User: The target is a DUF1330 domain-containing protein from Ignavibacteria.

Target sequence: MYKALFFLHKTNEENFEEHFKQFTLKYIGEVIGEKIIAGKVESNLLLEQKYNLFCEVSVENKDEWDKLMNSPAGKKLNEDLSDFHQFITVIFINYDEKL

Starting antibody Fv, numbered sequentially along each chain: VH: EVQLVESGGGLVQPGGSLRLSCAASGFNVDDYPIHWVRQAPGKGLEWVASILRRMVMIYYADSVKGRFTISADTSKNTAYLQMNSLRAEDTAVYYCARQNVFTLDLRTYWGQGTLVTVSS VL: DIQMTQSPSSLSASVGDRVTITCRASQSIYNLVAWYQQKPGKAPKLLIYSASILDSGVPSRFSGSRSGTDFTLTISSLQPEDFATYYCQQAGIRQWTFGQGTKVEIK

Here is the predicted structure of the unmutated complex.
Amino acid sequence: MYKALFFLHKTNEENFEEHFKQFTLKYIGEVIGEKIIAGKVESNLLLEQKYNLFCEVSVENKDEWDKLMNSPAGKKLNEDLSDFHQFITVIFINYDEKL
Amino acid sequence: EVQLVESGGGLVQPGGSLRLSCAASGFNVDDYPIHWVRQAPGKGLEWVASILRRMVMIYYADSVKGRFTISADTSKNTAYLQMNSLRAEDTAVYYCARQNVFTLDLRTYWGQGTLVTVSS
Amino acid sequence: DIQMTQSPSSLSASVGDRVTITCRASQSIYNLVAWYQQKPGKAPKLLIYSASILDSGVPSRFSGSRSGTDFTLTISSLQPEDFATYYCQQAGIRQWTFGQGTKVEIK
Repeated sequence: MYKALFFLHKTNEENFEEHFKQFTLKYIGEVIGEKIIAGKVESNLLLEQKYNLFCEVSVENKDEWDKLMNSPAGKKLNEDLSDFHQFITVIFINYDEKL
Repeated sequence: EVQLVESGGGLVQPGGSLRLSCAASGFNVDDYPIHWVRQAPGKGLEWVASILRRMVMIYYADSVKGRFTISADTSKNTAYLQMNSLRAEDTAVYYCARQNVFTLDLRTYWGQGTLVTVSS
Repeated sequence: DIQMTQSPSSLSASVGDRVTITCRASQSIYNLVAWYQQKPGKAPKLLIYSASILDSGVPSRFSGSRSGTDFTLTISSLQPEDFATYYCQQAGIRQWTFGQGTKVEIK
């Protein structure tokens, strides 16, 4: 199992929340063929909370993720993410490797 | 500790070819944009090319499109700049740099540079 | 394409002076600006990222600010080691753009 985690940052410069909800989630959903549900980040244990919204996607493995990201939908998602990379954190988790 | 080390610079004639290497340590070269930036003698910094292999993103400055190719080799944790059809105006110190993206910490990290001289 | 117009191209100052260097972006780039110091024969050294955040180990006499598309690097009290060339940078994921540079020289 391979996961991509998407955290939209808190910011007082511009409201990117509407763009994320309307466009970014749509493009993520098109990549994996599923409707994406975002959550509001509530808190960080004992630390300053720096994130606003969160969503995650899961695929079978890294090779499947790489294949999907090379599709037309994946290229569109990459273009969208690139326009505001300073306002989003993306983390990949690979569950297929033994610890 | 993040480190980048450029190599492969030297003297080459106009129309010649040269391949630069950017050896990375302390991180996986596929996971970050790697940029090439050059500086001609007595001039400012000029961006040349970038690669983010994980997202299949490759970009070039107009001045080098069609002549230069950026790539990365995961097994060697190294990025490359293949320079073909070299011109005198390509004479510069070439730096490679790592860009943090998709994170709160947007620092950059730089190598020491390698000199390319294009002269008859 | 995003252009970074940096000024002045050079300035002369004395130790202890307050130095201000400016960059203007040709379009909105939010806070996606870095500032570098470069000494002869050396790689650029990151001073500031995200317009105003000091890199680790950078002296507190350096500061950065933003007003719209105008960005400022300030050295509050110039030290002998601060005579160098300074560059602003738009740090896009697709491409980078550098200002022309500002050479800070001894008066």

Expert: Every structure and outcome here is a computed prediction, with no experimental confirmation.

User: What are VH M57N, VH T103H and VL R94T likely to do to binding?

Expert: Likely diminish it greatly. In the starting baseline, VL R94 forms a salt bridge with target D83, which threonine cannot keep, while VH M57 and T103 only graze the target. No reliable complex emerges, and the loss cannot be assigned to one mutation.

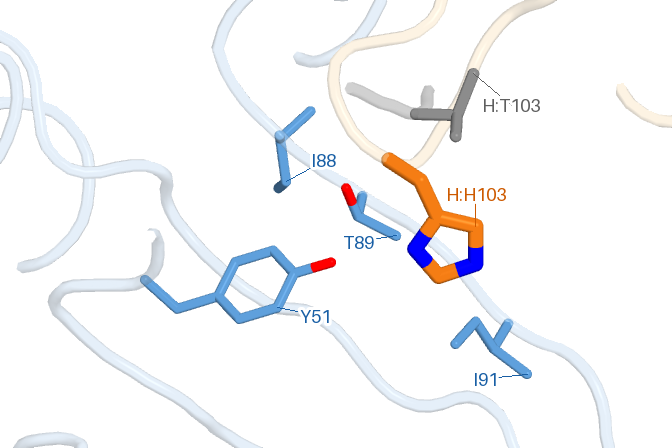
VH T103H laid onto the earlier pose near target Y51, I88, T89 and I91, with the old side chain gray, the new one orange and target residues blue. The close-ups each come from a single predicted structure, whose polar contacts are dashed; a bond that most other predictions lack is treated as absent in the text.

User: True or false: with VH L104I, VL Y30G and VL I53T, predicted binding falls below the baseline.

Expert: True, it is predicted to bind less well. VH I104 keeps leucine's contacts with target H9, K50 and Y51, and VL position 53 stays off the interface. VL G30 gives up tyrosine's aromatic packing against target F16 and F87, a possible cost despite new backbone hydrogen bonds from VL I29 and N31 to target Q86.

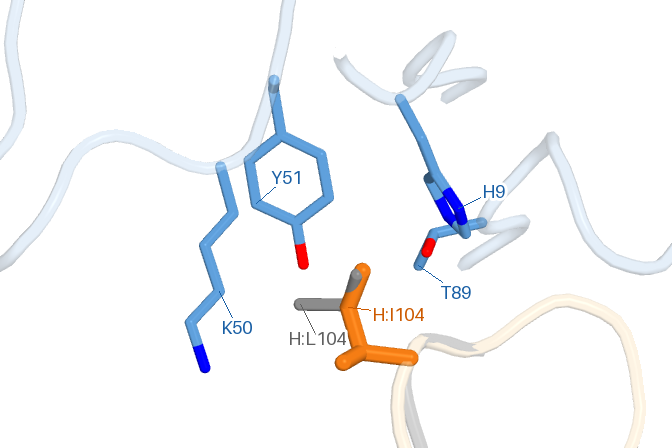
VH L104I beside target H9, K50, Y51 and T89.

User: Do VH M55K, VH L106Q and VL N31D compromise binding relative to the baseline?

Expert: Yes, severely, by prediction. In the baseline, VH M55 rests against target N78, VH L106 meets target Q86, and VL N31 skims target Q86 and F87. Burying more polar side chains there may be costly, but there is no dependable pose to check.

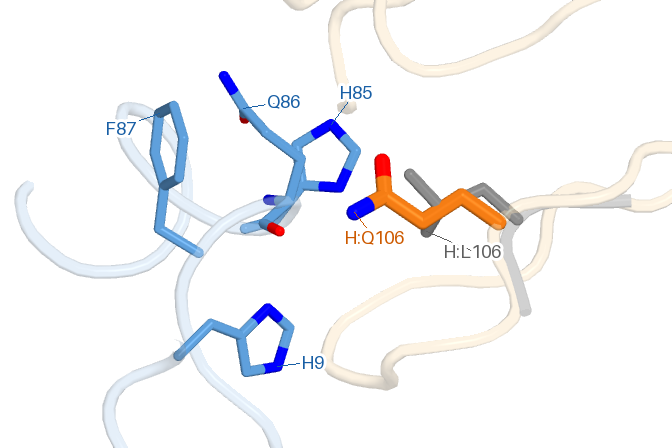
VH L106Q near target H9, H85, Q86 and F87.

User: Is this binder improved by VH V101Y and L104P?

Expert: It appears not; predicted binding worsens sharply. In CDR-H3, Y101 loses most of valine's contact with target H85, and P104 keeps target H9 but lets go of K50 and Y51. VH F102 also loses its backbone hydrogen bond with target H85, and extra CDR-H2 packing does not compensate.

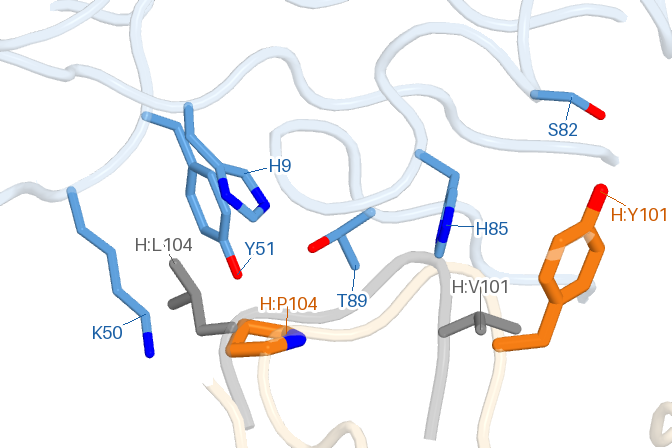
VH V101Y and L104P with target H9, K50, Y51 and H85.

User: What are VL I29D, A91E and G92P likely to do to binding?

Expert: Likely diminish it. VL position 29 makes no lasting contact either way. In CDR-L3, E91 gains hydrogen bonds to target H85 and Q86, and P92 settles against target Q86, while VL L32 loses target H85. These changes are mostly gains, so they do not explain the decline.

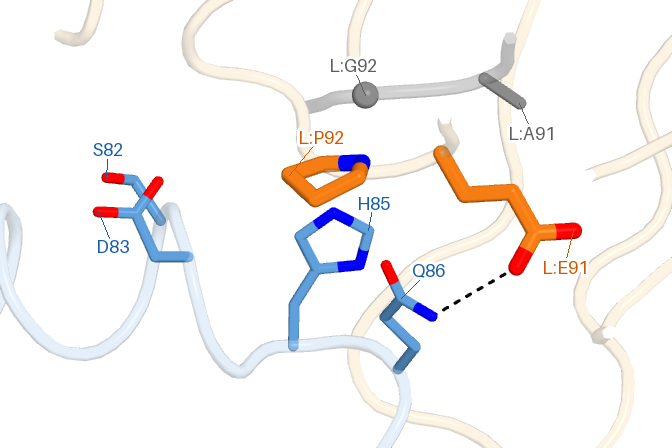
VL A91E and G92P beside target S82, D83, H85 and Q86.

User: True or false: with VH V101Y alone, the antibody no longer binds as well as the baseline.

Expert: True, modelled binding is weaker. Again the tyrosine only brushes target H85, and VH F102 loses its backbone bond to that residue, suggesting that the larger ring disturbs the loop. The drop is smaller than with VH L104P included.

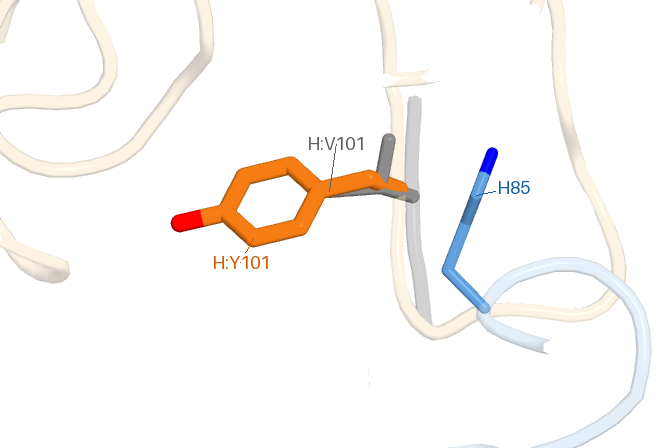
VH V101Y next to target H85.

User: Do VH V101Y, T103G and L104P together compromise binding?

Expert: No, they are a predicted improvement, and this design becomes the baseline. Where threonine made only glancing contact, VH G103 forms backbone-to-backbone hydrogen bonds with target H85 and I88. VH Y101 now packs against target H85 and VH R53 gains a salt bridge with target D66, though VH F102 loses its backbone bonds.

Only T103G separates this design from the much poorer V101Y and L104P pair. Glycine probably lets this version of the loop bend close enough to pair with the target's backbone.

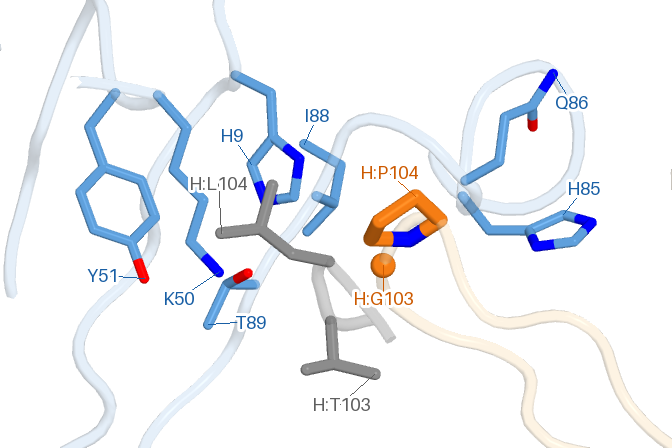
VH T103G and L104P among target H9, K50, Y51, H85 and I88.

User: Is the new baseline improved by VH G103H and P104H?

Expert: It appears not; expected binding is far worse. The histidines replace the glycine bonded to target H85 and I88 and the proline resting on target H9. No credible pose results, perhaps because the two rings crowd that close approach.

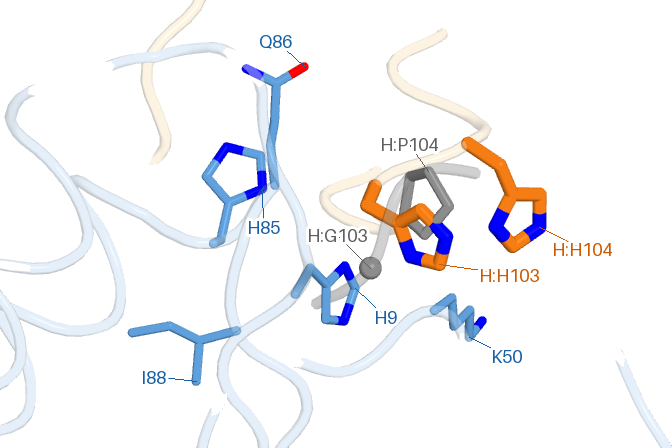
VH G103H and P104H near target H9, K50, H85, Q86 and I88.

User: What are VH M57V and G103Y likely to do to binding?

Expert: Likely weaken it drastically. Valine shortens a side chain that lies against target N78, and tyrosine adds bulk where glycine meets the target's backbone. Either could matter, and the antibody can no longer be placed with confidence.

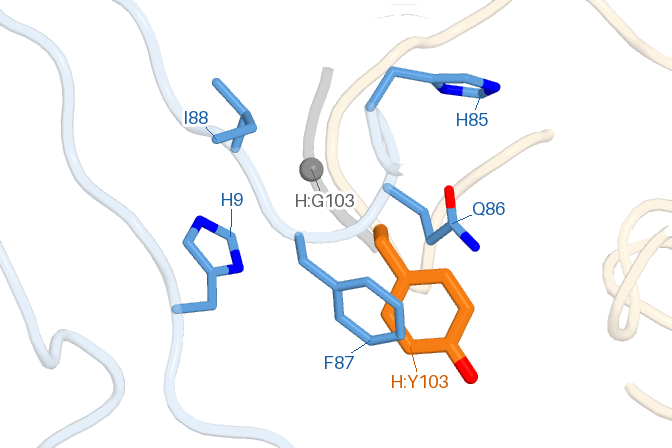
VH G103Y laid onto the earlier pose, with target H9, H85, Q86, F87 and I88.

User: True or false: with VL L32R, the antibody no longer binds as well as the baseline.

Expert: False; it is predicted to bind better, and the mutation is carried forward. In CDR-L1, leucine simply leaned on target Q86. Arginine packs against target H85 and Q86 and hydrogen bonds to Q86 and the D83 backbone. Its long chain and hydrogen bond donors seem to suit this polar patch.

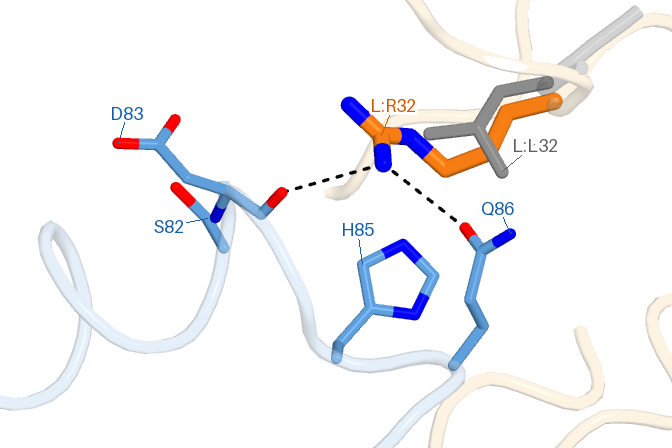
VL L32R beside target S82, D83, H85 and Q86.

User: Do VH M55T and VL R32Y compromise binding relative to this baseline?

Expert: Yes, the computed loss is large. VH M55 packs against target F92 and makes a backbone hydrogen bond to target N78. Threonine has less reach, and tyrosine is unlikely to reproduce the hydrogen bonds of VL R32. No trustworthy pose emerges, and their separate effects are unknown.

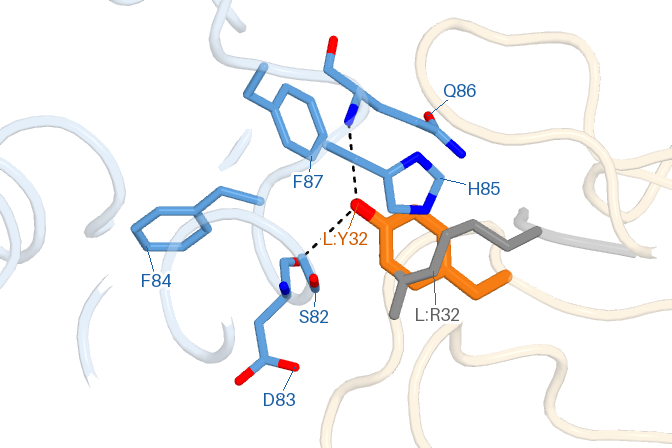
VL R32Y with target S82 through F87.

User: Is the binder improved by VH L106F, VL Y30H and VL R94S?

Expert: It appears not; predicted binding falls steeply. The mutations alter three baseline contacts: VH L106 on target Q86, VL Y30 on target E14 and F16, and the salt bridge from VL R94 to target E79. Serine removes that positive charge, but the complex is too uncertain to reveal the new contacts.

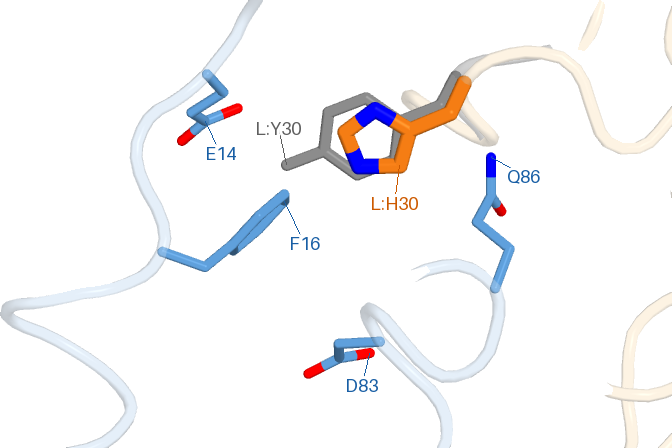
VL Y30H laid onto the earlier pose, near target E14, F16, D83 and Q86.

User: What are VH M57H and G103T likely to do to binding?

Expert: Likely diminish it greatly. Histidine replaces the methionine against target N78, and threonine returns where glycine bonds to target H85 and I88. There is no reliable pose. The result fits threonine's earlier poor showing between VH Y101 and P104, although M57H may contribute.

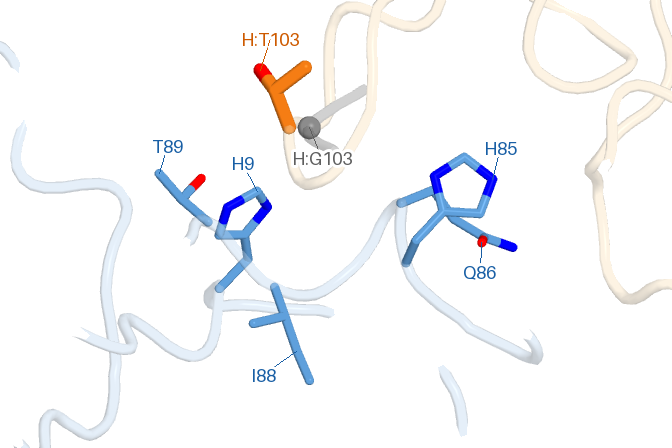
VH G103T near target H9, H85, Q86, I88 and T89.

User: True or false: with VH P33L, predicted binding falls below the baseline.

Expert: False; it is expected to bind about as well, so the baseline stays. Neither residue at this CDR-H1 position holds a steady contact with the target. Elsewhere, VH F102 picks up target L81 and VL Y30 picks up target E13 and F87, while VH L106 loses target Q86.

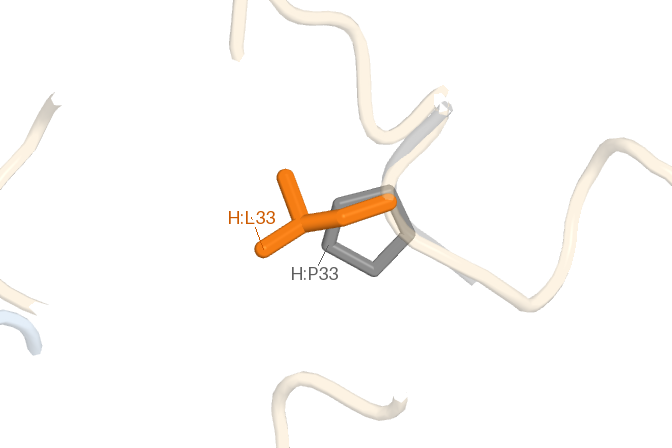
VH P33L, with no target residue close enough to draw.

User: Do VH P33L and VL R32G together compromise binding?

Expert: No, predicted binding improves, and both join the baseline. Glycine gives up all of arginine's contacts, VL N31 loses a hydrogen bond to target Q86, and VL R94 loses its bridge to target E79. VL Y30 shifts its packing from target E14 to E13 and Q86, and VH F102 again gains target L81.

Since P33L alone changes little, R32G appears to make the difference in this background. The contacts do not readily explain why, though glycine may let CDR-L1 settle more comfortably.

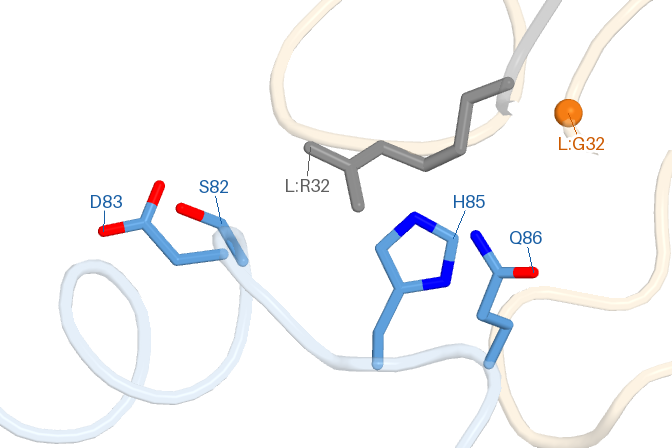
VL R32G beside target S82, D83, H85 and Q86.

User: Is this baseline improved by VH R53M and P104L?

Expert: It appears not; modelled binding is much worse. Leucine regains packing against target H9, K50 and Y51, where proline now makes little contact, but methionine loses the salt bridge to target D66. VH R54, V56 and Y101 also lose contacts with target W65, M69 and H85, respectively. New hydrogen bonds to target S82 and Q86 do not offset this, and either mutation could be responsible.

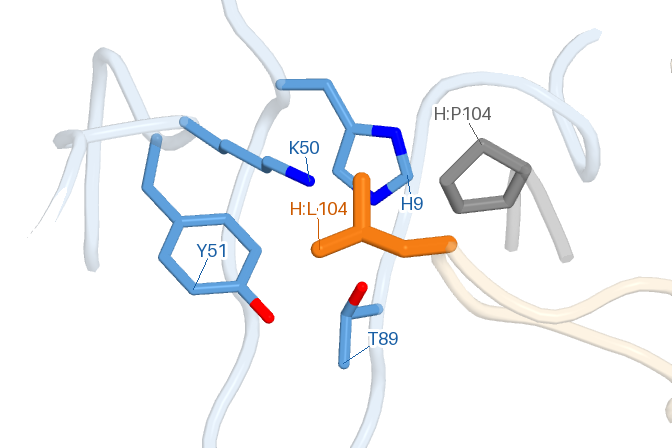
VH P104L, with the old binder laid onto the new pose, near target H9, K50, Y51 and T89.

User: Which design is best overall?

Expert: The one carrying VH P33L, V101Y, T103G and L104P with VL L32G. Its predicted binding is far better than the starting design's, and its interface is modelled with confidence.

Final design: VH: EVQLVESGGGLVQPGGSLRLSCAASGFNVDDYLIHWVRQAPGKGLEWVASILRRMVMIYYADSVKGRFTISADTSKNTAYLQMNSLRAEDTAVYYCARQNYFGPDLRTYWGQGTLVTVSS VL: DIQMTQSPSSLSASVGDRVTITCRASQSIYNGVAWYQQKPGKAPKLLIYSASILDSGVPSRFSGSRSGTDFTLTISSLQPEDFATYYCQQAGIRQWTFGQGTKVEIK

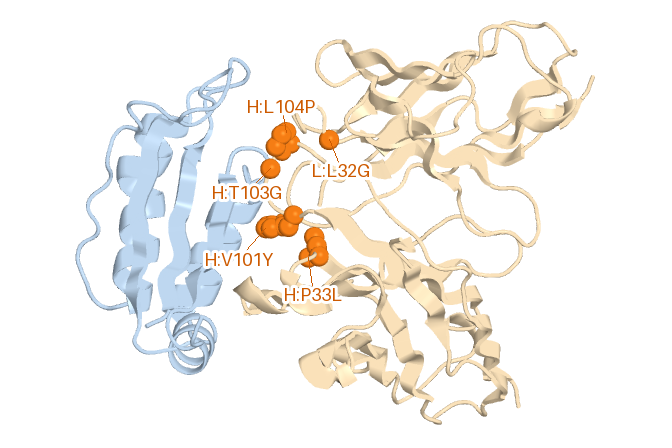
The whole final complex, with the target pale blue, the binder pale orange and side chains that differ from the start as orange spheres.

User: What does this target want from a binder?

Expert: The predictions favor a CDR-H3 that lies close against target H85 through V90. VH G103 supplies backbone pairing, VH F102 puts an aromatic ring against target L81, H85, I88 and V90, and VH Y101 covers target H85. VH Y101 and P104 are favored only with glycine between them.

In CDR-H2, they favor a positive VH R53 opposite target D66, with hydrophobic VH M55, V56 and M57 against target F92, M69 and N78, respectively. On the light chain, the best design keeps aromatic VL Y30 against target F16 and F87, and positive VL R66 and R94 opposite target E13 and D83. At VL position 32, arginine fares better than leucine, and glycine better still alongside VH P33L.

The predictions argue most consistently against adding a side chain at VH position 103. Designs that replace the CDR-H2 methionines, VH R53, VH L106, VL Y30 or VL R94 also fare worse, though each carries other mutations too. Extra contacts alone do not guarantee better predicted binding.